Scientist: Which surface of the bacterial nucleoid occlusion factor SlmA does this two-helix minibinder cover?

Target: MNDYGYHQTIKETKRRAIVLAALELFLEQGYERTSLQQIGKRADVSTATLFKRFPTKAALFEAMIEDFWAVPPACPQKALSEDPAIGLRVMGVGYAMLLRSPDMQAIYRLIISEAPRFPDLGHMVYEKAKGPFLARLEEYLRIQADAGRVKIDHFAKVANQFLAVITGQVFWPELIGVGCGGTDEEVHQIVEDAVGLIIAKYAMPVSQNAFTTHNPAQQTAS

Starting binder: MTKEERIEELLEAIEELEENAIEAYELAKKDGSRSYWTVKVYLLWIKVFRDALIEFLEKTEEEDE

Colleague: A largely nonpolar helical face carrying I86, V90, V93 and M97, plus a proline-rich loop. Every structure and change in binding here is computed, not measured. Mutated residues are always the binder's, and the partners they touch are the target's.

Scientist: R6 hydrogen-bonds to the A79 backbone, L44 rests on V93, M97 and D184, and E12 and F56 lack steady partners. Would R6M/E12S/L44D/F56H compromise the hold?

Colleague: Likely yes, severely. No reliable pose emerges. Aspartate may suit neither the nonpolar patch nor the target's acidic D184, though it isn't tested alone.

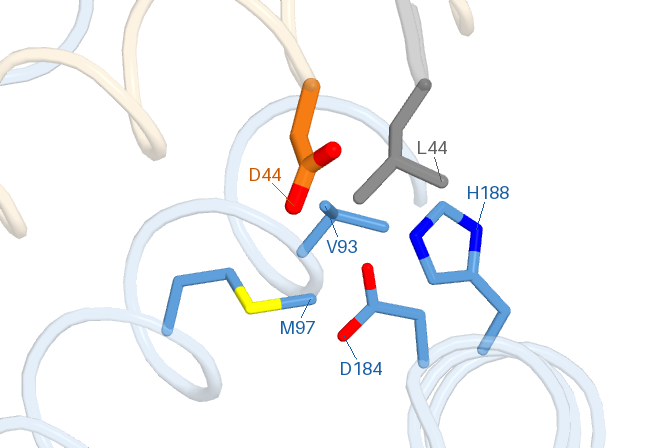
L44D near target V93, M97 and D184, with the old side chain gray, the new orange and target residues blue. The close-ups each come from a single predicted structure, whose polar contacts are dashed; only those that persist from model to model count as bonds in the text.

Scientist: Neither T2 nor K30 steadily touches the target. Would T2Y/K30M mature affinity?

Colleague: No, predicted affinity erodes. The binder's placement becomes uncertain, and the contacts don't explain why.

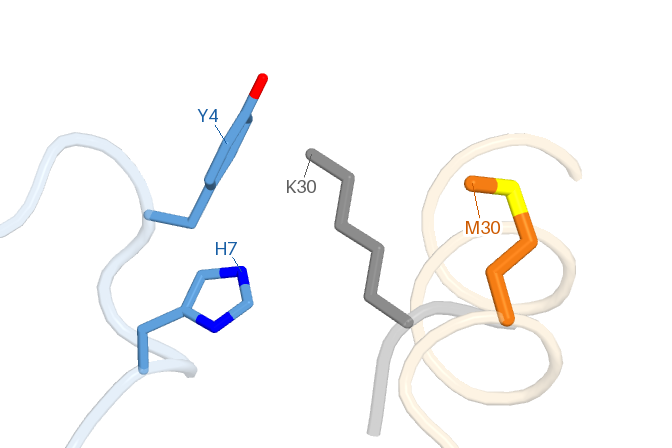
K30M laid onto the earlier pose, near target Y4 and H7.

Scientist: E9 lies against K78 and A79, and F49 against A79, L80, I86 and V90. Is E9G/F49Y an upgrade?

Colleague: Yes, a predicted upgrade, and it becomes the running best. G9 grazes A79, Y49 keeps I86 and V90, and binder W45 gains G94. The shifted pose may seat the helix better.

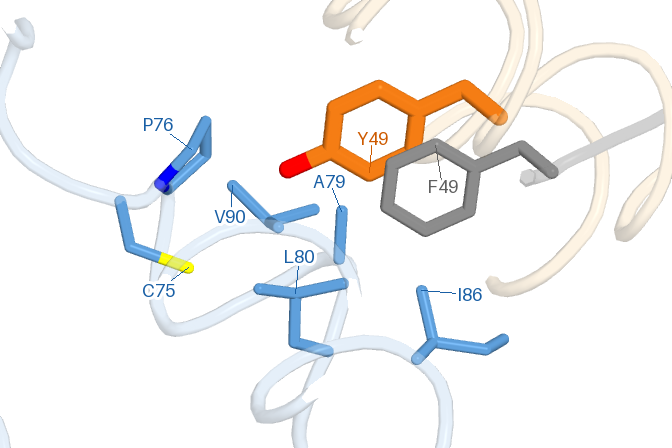
F49Y near target A79, L80, I86 and V90.

Scientist: T38 brushes V71, while L44 covers V93, M97 and D184. Does T38K/L44A bind more poorly than the running best?

Colleague: No, modelled binding is comparable, so it isn't kept. K38 meets F68 and hydrogen-bonds to the D67 backbone, perhaps offsetting alanine's faint contact with V93 and M97.

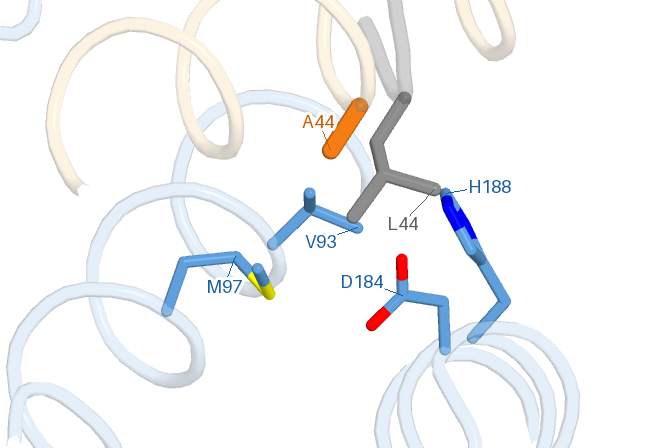
L44A near target V93, M97 and D184.

Scientist: M1 touches E82, and L44 has those same partners. Would M1R/L44I loosen the hold?

Colleague: Probably, yes. R1 forms a salt bridge with E82, and I44 trades D184 for H188. These contacts don't readily explain the decline.

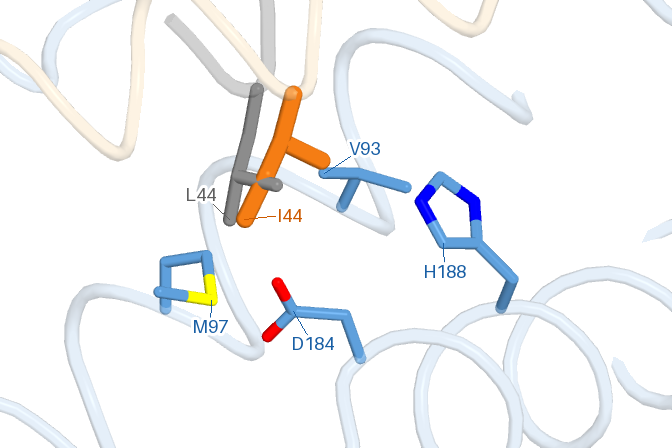
L44I near target V93, M97, D184 and H188.

Scientist: A13 grazes P76, D31 pairs with R16, A52 sits on I86, and E63 has no regular partner. Is A13Q/D31E/A52L/E63P affinity-maturing?

Colleague: No, computed affinity falls sharply, leaving no dependable pose. Leucine might crowd I86, or proline disturb the binder's helix.

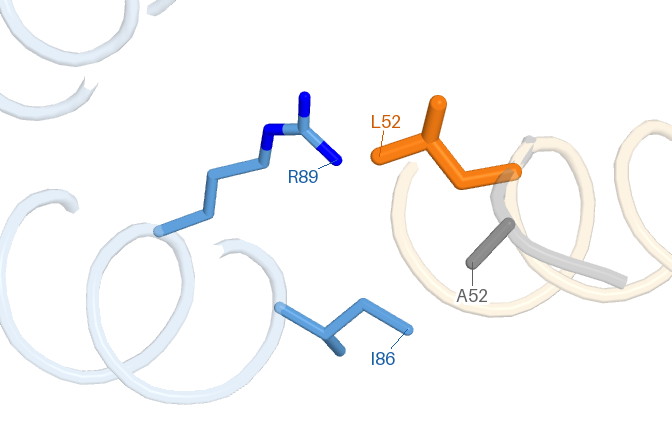
A52L laid onto the earlier pose, near target I86 and R89.

Scientist: V41 and L44 share M97, with L44 also on V93 and D184. Is V41L/L44R an upgrade?

Colleague: No, a predicted downgrade. L41 adds P72. R44 leaves V93 and forms a salt bridge with D184, while binder K40 loses its own, so arginine may merely replace an existing charge pair while sacrificing packing.

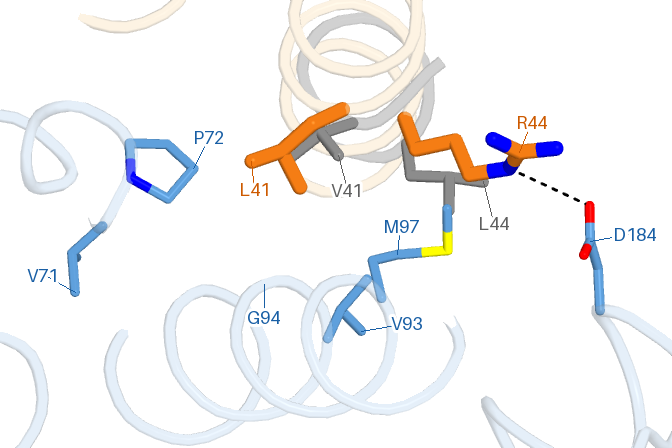
V41L/L44R near target P72, V93, M97 and D184.

Scientist: L10 skims A79, N20 lacks a partner, and V48 touches R89. W45 spans P72, P73, V90, V93 and G94, hydrogen-bonding to the V90 backbone. Would you expect L10Y/N20L/W45Q/V48I to bind more poorly?

Colleague: No, it is predicted to bind more strongly and becomes the running best. Q45 preserves the hydrogen bond, I48 covers R89, V90 and V93, Y10 reaches I86, and binder R6 pairs with E82. L20 stays unengaged. Fuller packing around the smaller glutamine plausibly helps, but no single mutation can take credit.

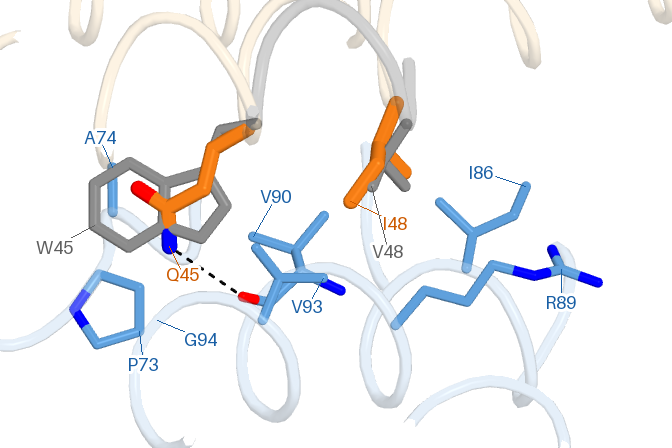
W45Q/V48I near target R89, V90 and V93.

Scientist: E16 touches P76, E19 nothing steadily, Y49 touches A79, I86 and V90, and A52 shares I86. Would E16I/E19L/Y49W/A52L compromise the hold?

Colleague: Likely yes, and badly. W49 trades I86 for C75, L52 stays on I86, and I16 scarcely reaches P76. Binder Y10, L44 and Q45 all lose packing, suggesting that added bulk disrupts the fit.

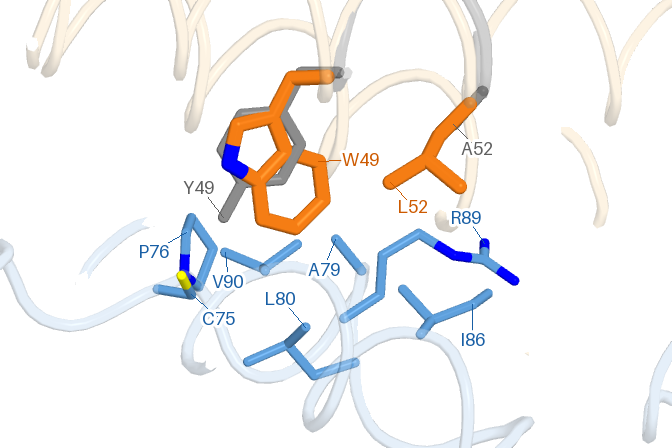
Y49W/A52L near target C75, I86 and V90.

Scientist: G9 brushes K78 and A79, and K30 is unengaged. I48 covers R89, V90 and V93, and Y49 covers A79, I86 and V90. Would G9D/K30E/I48V/Y49F mature affinity?

Colleague: No, predicted affinity stays flat, and the running best stands. D9 settles against the loop, F49 adds C75 and L80, and E30 grazes R16, but V48 loses V93. Gains and losses may cancel.

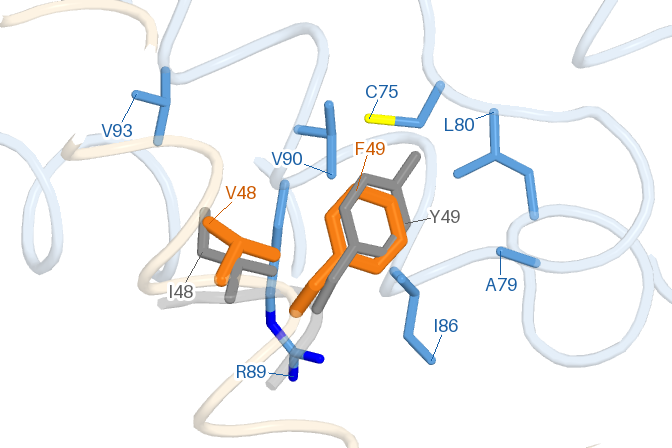
I48V/Y49F near target C75, L80, V90 and V93.

Scientist: M1 skims E82, D31 pairs with R16, Q45 hydrogen-bonds to V90, and A52 touches I86. Is M1Y/D31Y/Q45F/A52F an upgrade?

Colleague: No, a large predicted downgrade. Every new ring finds contacts, F45 with P73, V90, V93 and G94, but the salt bridge and hydrogen bond vanish, and binder Y10 leaves I86. Aromatic packing apparently cannot compensate.

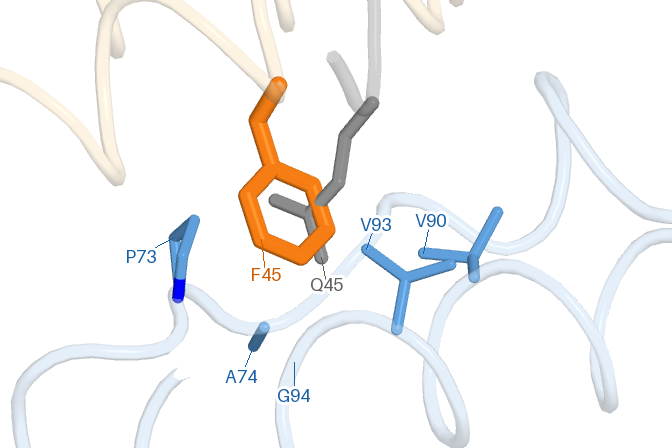
Q45F near target P73, V90, V93 and G94.

Scientist: V41 rests on M97, and Y49 on A79, I86 and V90. Is V41S/Y49V a weaker binder than the running best?

Colleague: Yes, according to the prediction. S41 still meets M97, but V49 only grazes V90. Both smaller side chains probably bury less nonpolar surface.

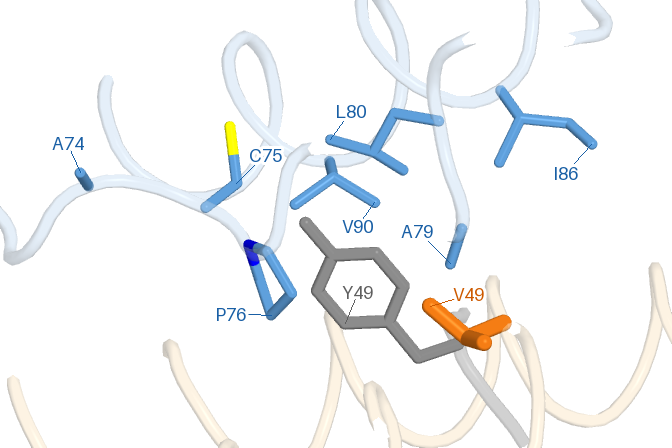
Y49V near target A79, I86 and V90.

Scientist: E19 and E23 make no lasting contacts. Would E19D/E23P weaken the hold?

Colleague: Unlikely; it probably stays the same, and the mutant isn't kept. Neither new residue engages the target, whose P76 switches from binder E16 to Y49. Proline usually strains a helix but seems tolerated here.

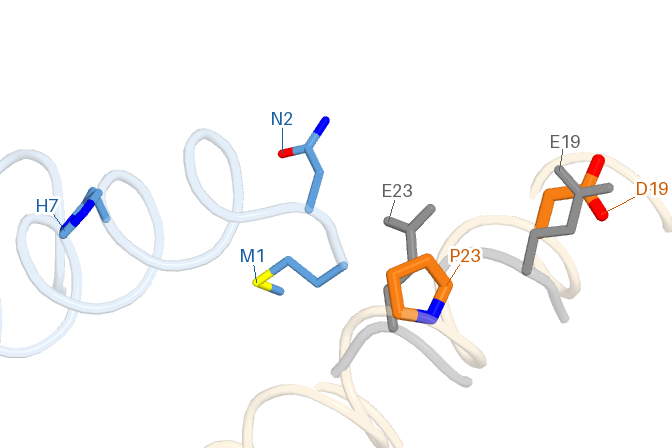
E19D/E23P with target M1, N2 and H7.

Scientist: R6 forms a salt bridge with E82, and R34 has no steady partner. Is R6W/R34W affinity-maturing?

Colleague: No, modelled affinity erodes. W6 lies along L80, S81 and E82, and W34 against R16, D67 and F68. The lost charge pair may outweigh rings placed on partly polar surfaces.

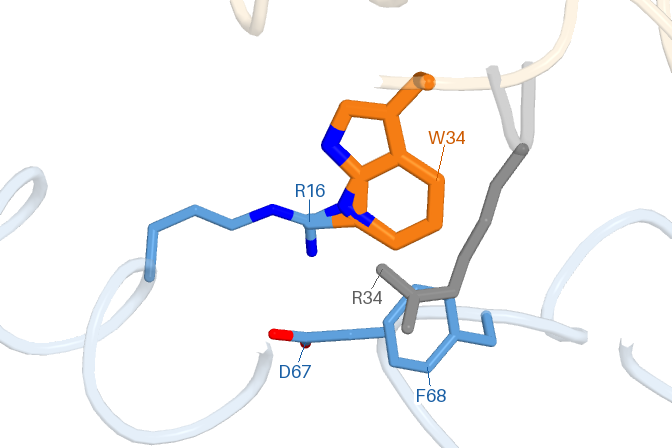
R34W near target R16, D67 and F68, with the old binder laid onto the new pose.

Scientist: E18 is unengaged, and V41 touches M97. Is E18L/V41I an upgrade?

Colleague: Yes, a computed upgrade, and both mutations carry forward. I41 reaches L98 as well as M97, so its extra methyl may improve the nonpolar fit. L18 finds no partner but could help indirectly.

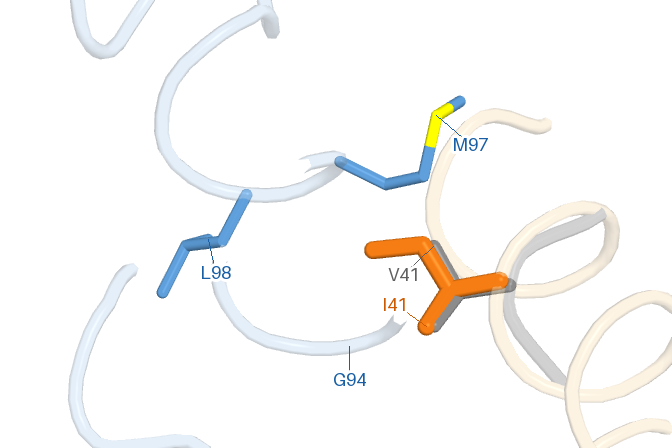
V41I near target G94, M97 and L98.

Scientist: E12 lacks a partner, while W37 hydrogen-bonds to the M97 backbone and covers M97, R100, S101 and P102. In your opinion, does E12K/W37T bind more poorly?

Colleague: Yes, weaker binding is expected. K12 stays free and T37 only brushes M97 and S101, probably being too short to replace the indole ring.

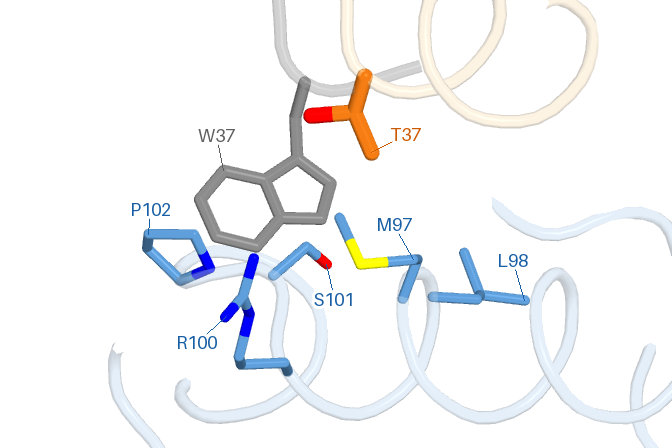
W37T near target M97, R100, S101 and P102.

Scientist: With W37 on that same patch and F56 making no steady contact, would W37N/F56Y compromise the hold?

Colleague: Likely, yes. Neither new residue engages the target, although binder R34 pairs with D103. Losing tryptophan again seems the cause.

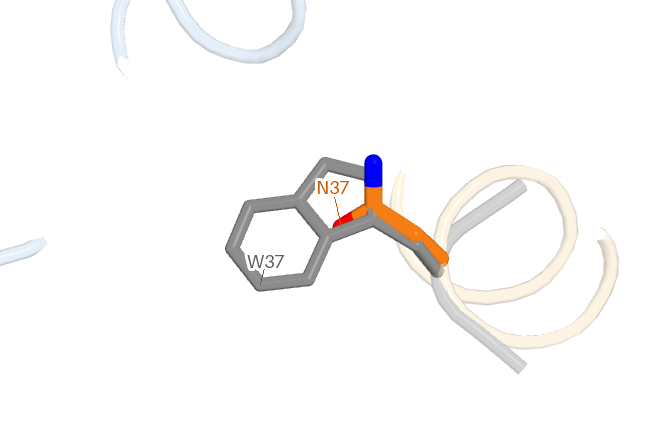
W37N with the old binder laid onto the new pose and no target residue close enough to draw.

Scientist: M1 skims K78, L80 and E82, Y10 touches I86, E16 is now unengaged, and Q45 nestles against V90, hydrogen-bonding to it. Would M1Y/Y10N/E16N/Q45N mature affinity?

Colleague: No, predicted affinity drops steeply. Y1 meets Q77 and K78, N10 leaves I86, and N45 keeps the hydrogen bond without the packing. Binder D31 also loses its bridge to R16. These losses probably add up.

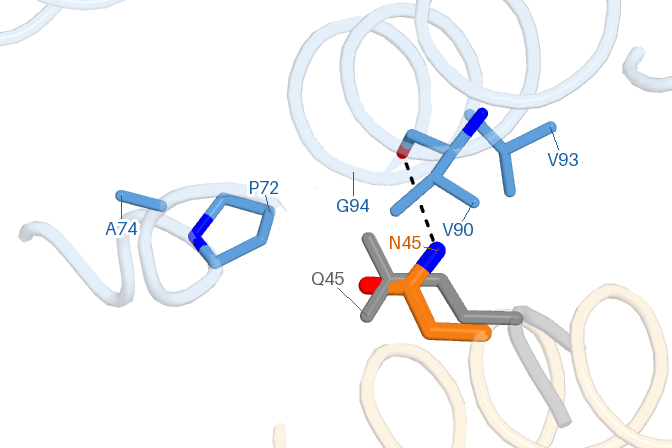
Q45N near target V90, V93 and G94.

Scientist: Which design is best overall?

Colleague: The one carrying E9G/L10Y/E18L/N20L/V41I/W45Q/V48I/F49Y. It has a confidently modelled interface and is predicted to bind far better than the start.

Final binder: MTKEERIEGYLEAIEELLELAIEAYELAKKDGSRSYWTVKIYLLQIKIYRDALIEFLEKTEEEDE

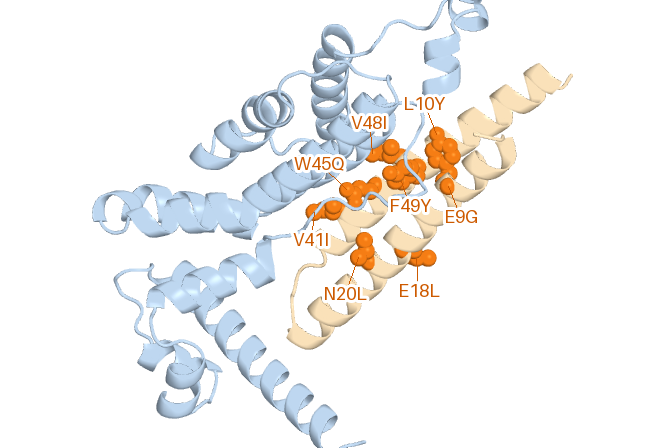
The final complex, target pale blue and binder pale orange, with changed side chains as orange spheres.

Scientist: What does this target want from a binder?

Colleague: The predictions favor a closely fitted second helix: tryptophan at 37 against target M97 and P102, isoleucine at 41 on M97 and L98, leucine at 44 on V93 and M97, and glutamine at 45 both touching and hydrogen-bonding to V90. Further along, they favor isoleucine or valine at 48, tyrosine or phenylalanine at 49, and alanine at 52 beside target I86. From the first helix, Y10 covers I86, while R6 and D31 pair with target E82 and R16.

Because mutations come in groups, individual preferences are inferences. The predictions argue against shrinking 37, charging 44, putting valine or tryptophan at 49, enlarging 52, or trading salt bridges for aromatic bulk.